The target is a putative restriction endonuclease domain-containing protein from Actinomycetospora.

Target sequence: MAAVIAEALEAQAPADLVVVRRAPVHFPGAVVRTPALLVAGAVRASYGPTDVRLAVEVEPTDDDRTSSPAVYGEHGVPHVWRVTPEPPTIRVFALRDGVHQQVAASAHVLAHAPFRLRVDLTEPTGR

Starting minibinder sequence: SREAFIELIEEALESGPPDFAVVADGYSLVRTNADEGDVTFKLSPDVEYRFANADEAREEFVAPLRR

Every structure and outcome here is a computational prediction, and none has been measured in a lab.

## Variant 1: Asp19, Phe20 and Ala21

D19Q+F20A+A21M is predicted to bind far worse than the starting design, our first parent. In the parent, binder Asp19 grazes target Ser106 and His108, Phe20 rests against that histidine, and the Ala21 backbone hydrogen-bonds to target His108 and Leu110. The variant cannot be placed reliably on the target. Losing the ring or crowding the paired strands could be responsible.

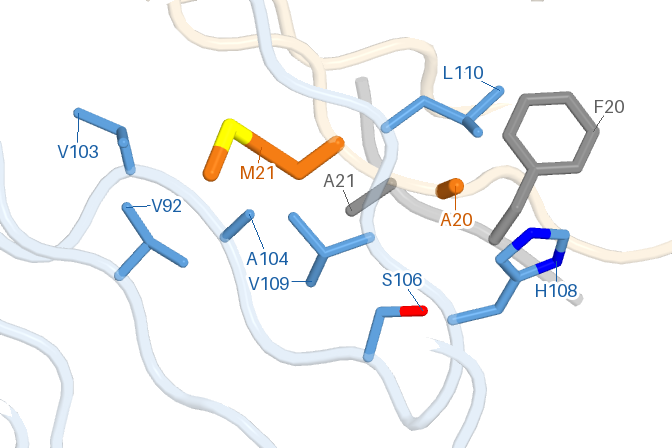
A21M and F20A near target His108, Val109 and Leu110, with old side chains gray, new ones orange and target residues blue. In every panel, a dashed line is a polar contact in that particular model; the discussion ignores those that don't recur across predictions.

## Variant 2: Leu8, Phe20 and Val23

L8F+F20M+V23M ranks far lower, with no dependable binding arrangement. The parent's Leu8 nestles against target Leu110, Ala111, His112 and Arg116, while its Val23 meets target Val92 and Val103. Reshaping both together with Phe20 leaves the cause unresolved.

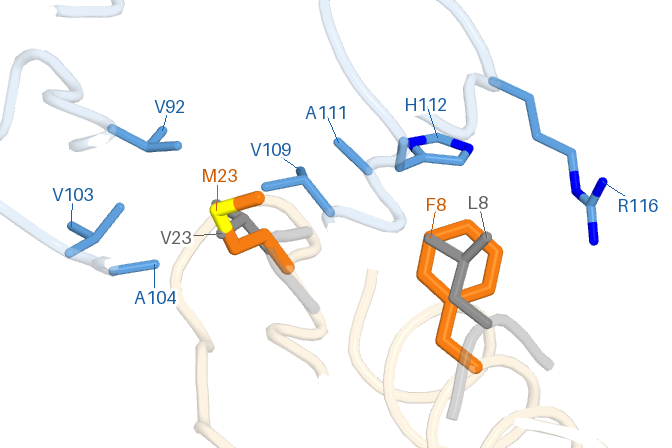
V23M and L8F near target Val92, Val103, Ala111 and Arg116.

## Variant 3: Ala12, Ala21 and Gly26

A12L+A21G+G26E is computed to be unfavorable, and the complex becomes uncertain. Binder Ala12 originally touches target Leu110, where leucine may be too bulky. Glycine at 21 could loosen the pairing strand, while binder Gly26 has no consistent target contact to lose.

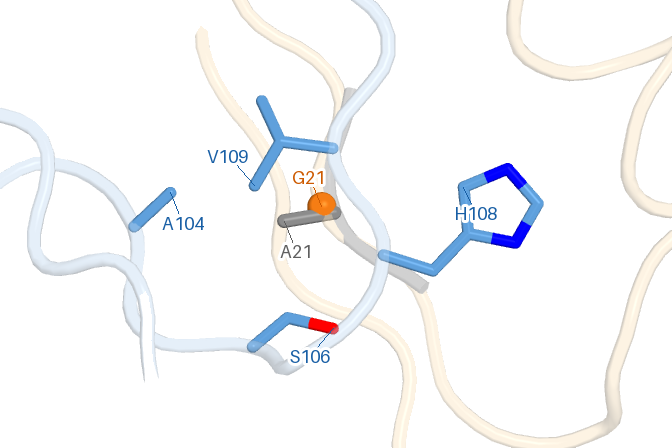
A21G near target Ser106, His108 and Val109.

## Variant 4: Ala21, Val22 and Asp25

A21V+V22P+D25F is predicted to be severely damaging, and no convincing complex forms. The parent's Val22 lies against target Leu110, between two residues that pair with the target backbone, while its Asp25 only brushes target His112. Proline lacks an amide hydrogen and distorts strands, making it a plausible but unisolated cause.

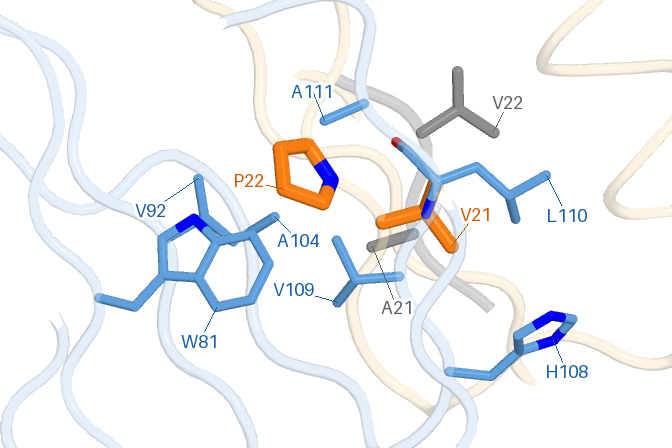
A21V and V22P, laid onto the parent's pose, near target His108, Val109 and Leu110.

## Variant 5: Glu11, Ala12 and Ser15

E11R+A12E+S15L ranks lower and has no reliable placement. The parent's Glu11 forms a salt bridge with target Arg116, so arginine here could turn attraction into repulsion. Binder position 12 also gains a charge beside hydrophobic target Leu110, whereas the replaced Ser15 had only marginal contacts.

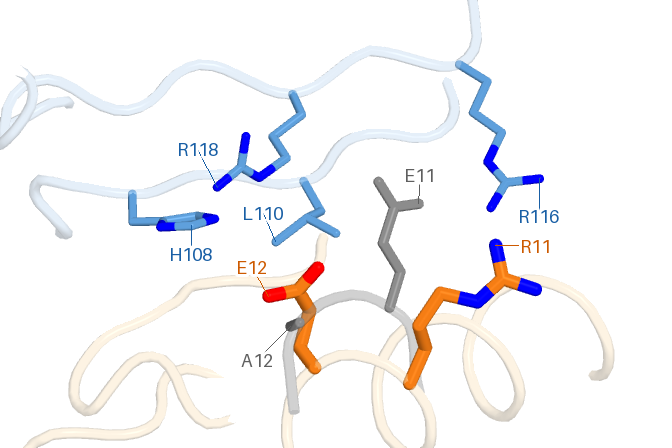
A12E and E11R near target Leu110, Arg116 and Arg118.

## Variant 6: Ala4, Val30 and Ser44

A4V+V30Q+S44N is predicted to bind better and becomes the parent. Binder Val4 keeps alanine's contact with target His112. On the binder's second strand, Val30 touched target Ala104, whereas Gln30 lies against target Ala105 and hydrogen-bonds to its backbone. Binder Asn44 makes no lasting contact, but Pro17 now reaches target Asp120 and Pro45 reaches target Val103. The new hydrogen bond may contribute, although no substitution is tested alone.

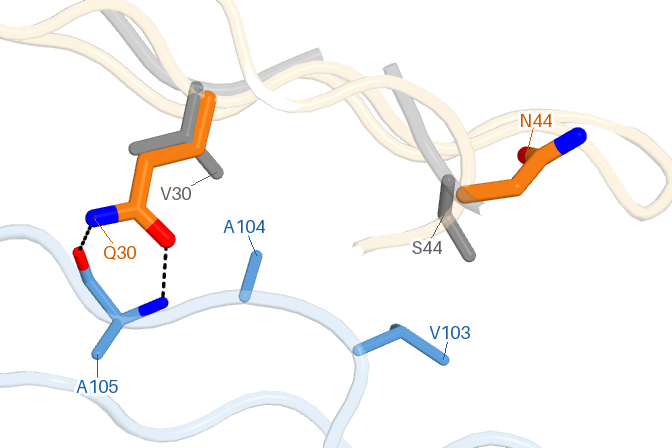
V30Q and S44N near target Val103, Ala104 and Ala105.

## Variant 7: Glu11, Val22 and Gln30

E11D+V22A+Q30F is computed to be strongly unfavorable, leaving the binding mode undefined. Shortening binder Glu11 and Val22 probably uncovers target Leu110, which both touch in the parent. Phenylalanine at 30 also has no side-chain donor for the target Ala105 backbone.

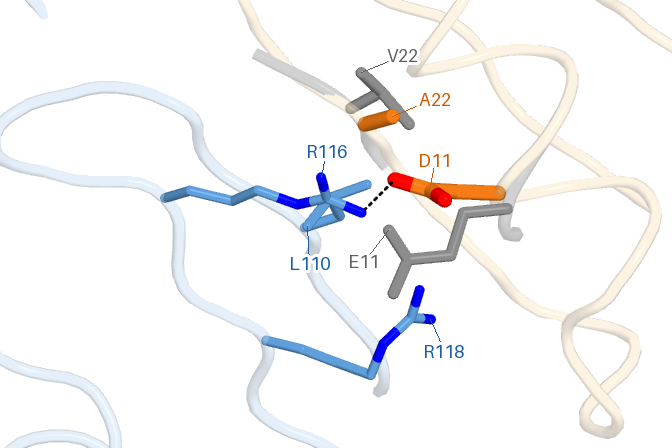
E11D and V22A near target Leu110 and Arg116.

## Variant 8: Pro17, Asp19 and Phe20

P17L+D19Y+F20T ranks far lower, without a trustworthy pose. The parent's Pro17 contacts target His108, Asp120 and Thr122, and its Asp19 and Phe20 also lie by that histidine. Threonine probably covers it less well than phenylalanine, though the loop changes could matter too.

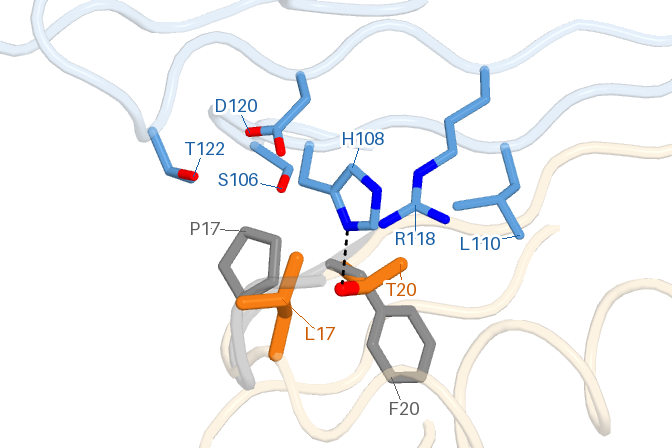
P17L and F20T near target His108, Asp120 and Thr122.

## Variant 9: Leu8

L8F alone is predicted to be very harmful, and the binder is no longer placed with confidence. Leucine on the binder's first helix fits against target Leu110, Ala111, His112 and Arg116. Phenylalanine is also hydrophobic, so the likely problem is the shape of its larger, rigid ring.

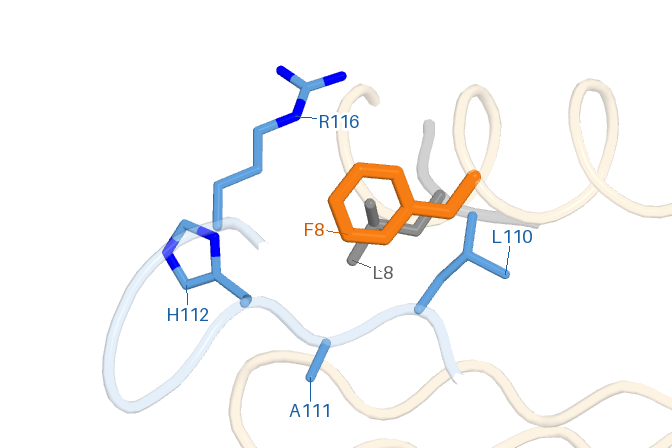
L8F near target Leu110, Ala111, His112 and Arg116.

## Variant 10: Val23

V23M is predicted to bind worse than the parent. Binder Met23 keeps valine's contact with target Val92 and its backbone hydrogen bonds to target Leu110 and His112, and also reaches target Val109 and Ala111. These contacts do not explain the decline.

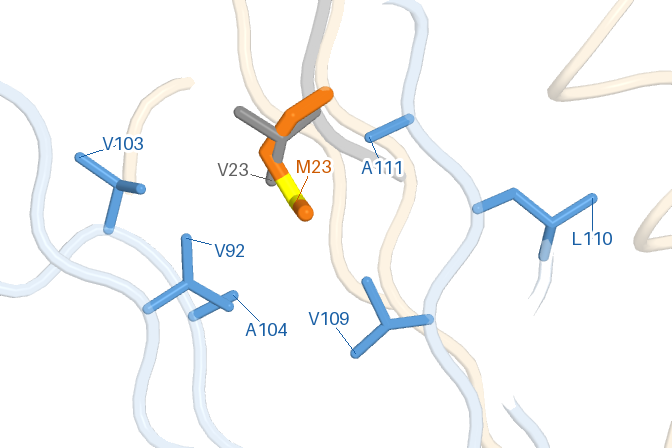
V23M near target Val92, Val109 and Ala111.

## Variant 11: Glu11, Phe20 and Pro45

E11T+F20I+P45K is computed to be highly unfavorable and yields no credible complex. It removes the binder's Glu11 charge opposite target Arg116, its ring against target His108 and its proline against target Val103. Any of these losses could contribute.

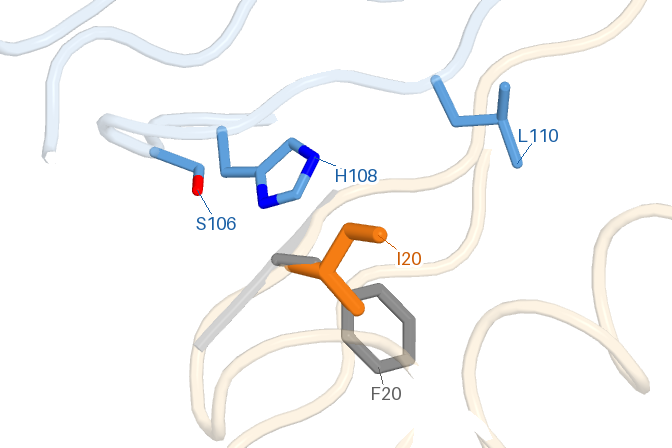
F20I near target Ser106, His108 and Leu110.

## Variant 12: Phe20

F20M by itself ranks far lower, with no settled pose. Flexible methionine apparently cannot replace the binder's flat ring against target His108. That inference also fits the variants carrying alanine, threonine or isoleucine here.

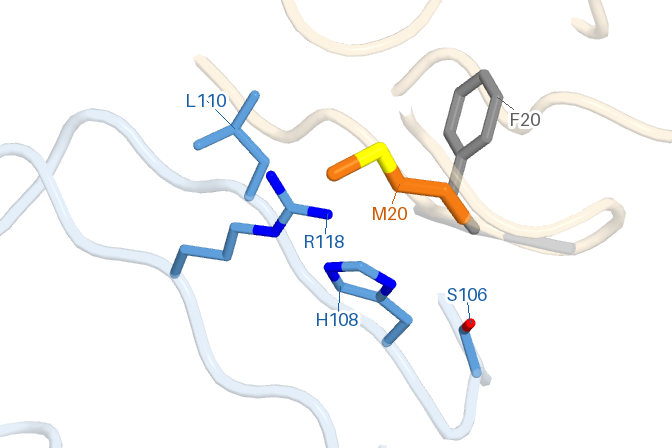
F20M near target His108, Leu110 and Arg118.

## Variant 13: Pro17, Pro45 and Asp46

P17A+P45G+D46R is predicted to be highly advantageous and becomes the parent. Binder Ala17 only skims target His108, giving up proline's contacts with target Asp120 and Thr122. Binder Gly45 just grazes target Val103, Arg46 has no steady partner, as was true of aspartate, and Leu8 loses contact with target His112.

The thinner contacts do not account for the gain. Removing the prolines might relax the binder's loops, but no substitution can be credited separately.

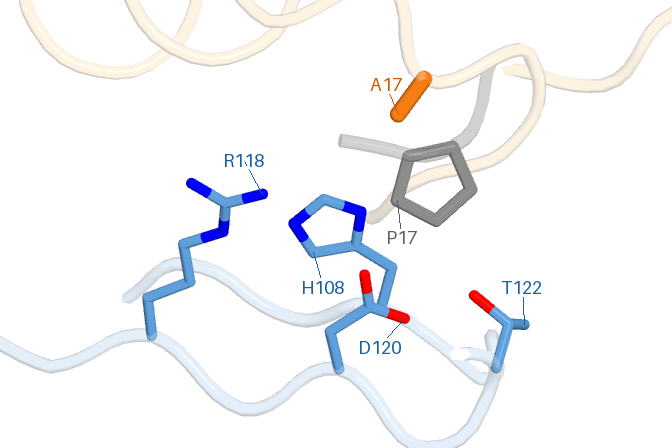
P17A near target His108, Asp120 and Thr122.

## Variant 14: Val23

V23M, made on this new parent, is predicted to be helpful and is carried forward. Binder Met23 again adds target Val109 and Ala111 to the Val92 contact and preserves the strand pairing. Binder Ser28 loses its hydrogen bond to the target Val103 backbone.

Methionine makes the same contacts as in variant 10, with the opposite outcome. Filling this hydrophobic patch seems to pay only in some backgrounds.

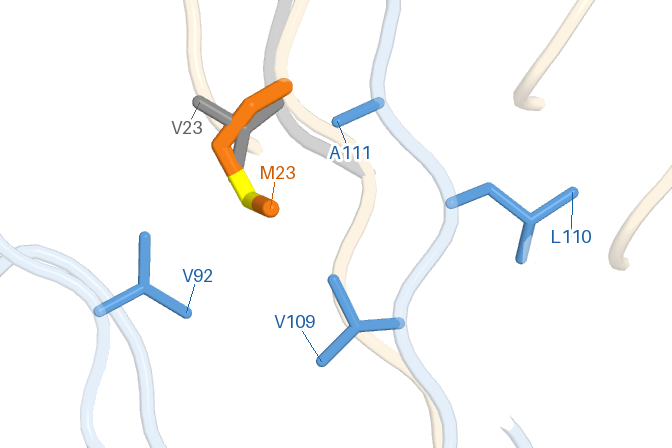
V23M near target Val92, Val109, Leu110 and Ala111.

## Variant 15: Asn44

N44V is predicted to bind much worse. In this binder loop, asparagine only brushes target Val103, whereas valine sits against it. Binder Met23 also reaches that residue, Ser28 regains its hydrogen bond, and Leu8 meets target His112 again. The added contacts leave the drop unexplained, though a branched side chain may suit the loop poorly.

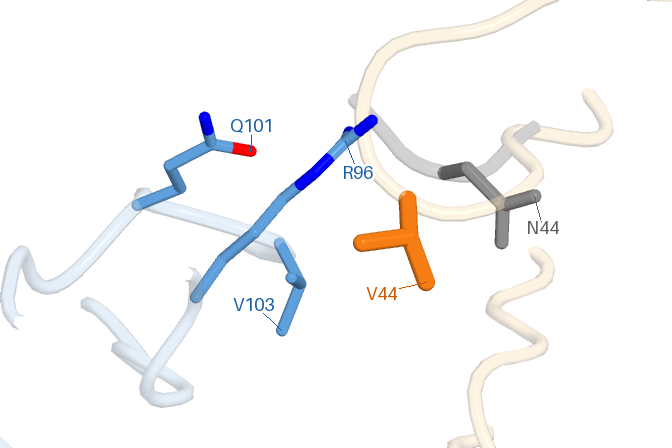
N44V near target Arg96, Gln101 and Val103.

## Variant 16: Glu11, Ala24 and Gln30

E11D+A24T+Q30E ranks far below the parent. Binder Asp11 keeps the salt bridge to target Arg116 but no longer reaches target Leu110. Binder Glu30 retains a modelled hydrogen bond to target Ala105 but loses the close fit against it, and position 24 shifts its faint contact from target His112 to Arg96.

Binder Asp19 also loses a hydrogen bond to target Ser106, and Ser28 leaves target Val103. Keeping the salt bridge appears insufficient when the surrounding contacts loosen.

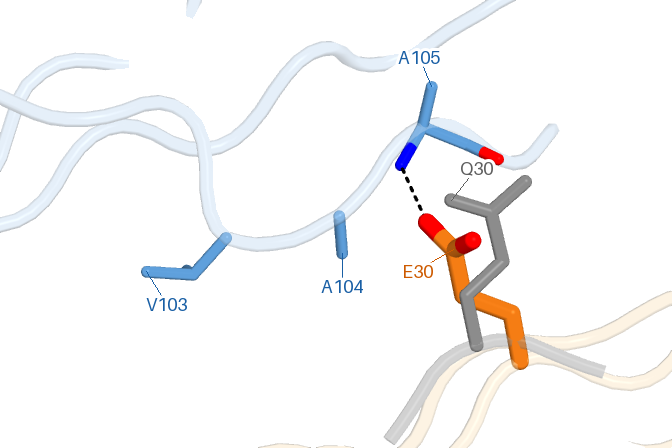
Q30E near target Val103, Ala104 and Ala105.

## Variant 17: Met23

M23Y is predicted to be very damaging. The backbone hydrogen bonds survive, but the binder's tyrosine leaves target Val92, Val109 and Ala111 for His79, Ala94 and Val103. Binder Gln30 loses target Ala104, while Ser28 recovers its hydrogen bond. The ring is probably too large for the patch that valine and methionine occupy.

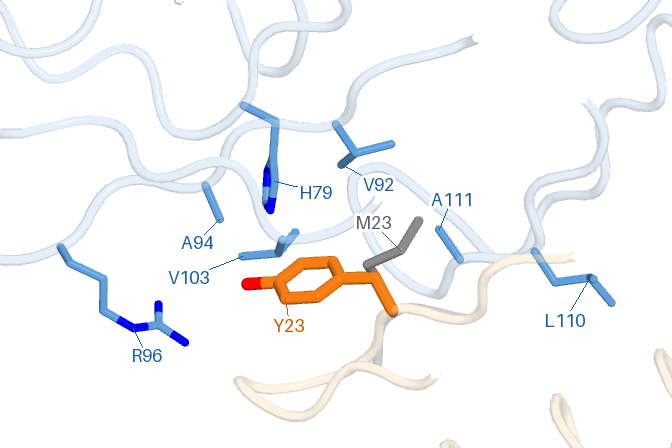
M23Y near target His79, Val92, Ala94 and Val103.

## Variant 18: Leu8, Glu11 and Ala24

L8I+E11K+A24V is computed to be markedly unfavorable. Binder Ile8 still touches target Leu110 but loses Ala111 and Arg116. Binder Lys11 gives up target Leu110 and replaces the salt bridge with a like charge beside target Arg116. Closer contact between binder Val24 and target His112 apparently cannot compensate.

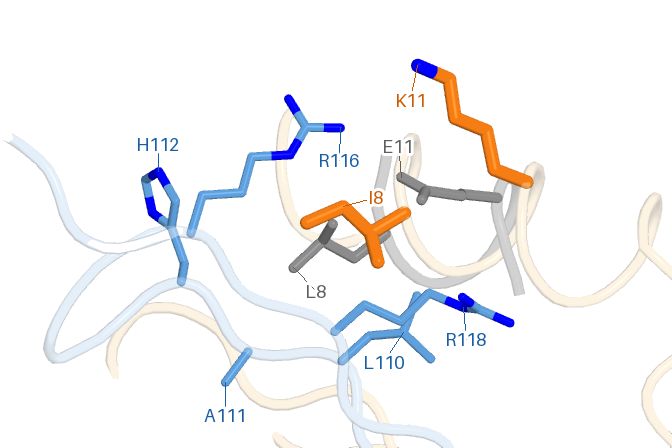
L8I and E11K near target Leu110, Ala111 and Arg116.

## The best design

Variant 14 is the best overall and is predicted to bind far better than the start, with a confidently modelled interface. It carries A4V+P17A+V23M+V30Q+S44N+P45G+D46R.

Final sequence: SREVFIELIEEALESGAPDFAVMADGYSLQRTNADEGDVTFKLNGRVEYRFANADEAREEFVAPLRR

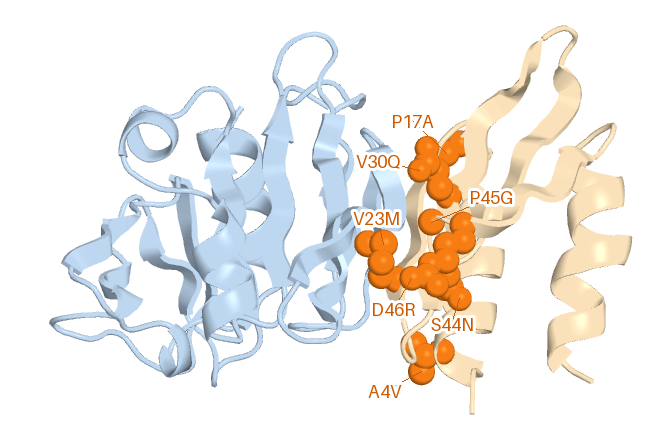
The final complex, with the target pale blue, the binder pale orange and side chains that differ from the start as orange spheres.

## What this target wants

The predictions favor a binder strand whose residues 21 and 23 pair with the target backbone at His108, Leu110 and His112. Along it, they favor aromatic Phe20 against target His108, small Ala21, and hydrophobic Val22 against target Leu110. Binder position 23 suits an aliphatic side chain facing target Val92, with methionine preferred only after the substitutions at 17, 45 and 46.

On the helix, they favor Leu8 and small Ala12 against target Leu110, and the acids Glu7 and Glu11 opposite target Arg116. Glutamate at 11 is long enough to touch Leu110 too. Binder Gln30 offers a hydrogen bond to target Ala105. Apart from Leu8, Phe20 and position 23, these preferences rest on contacts and combined substitutions, so they are less certain.

The clearest things to avoid in the binder are phenylalanine at 8, losing the ring at 20, tyrosine at 23 and valine at 44. A positive charge at 11 and proline in the pairing strand also look risky. Extra contacts alone do not reliably improve predicted binding, so each substitution needs judging in the parent that will carry it.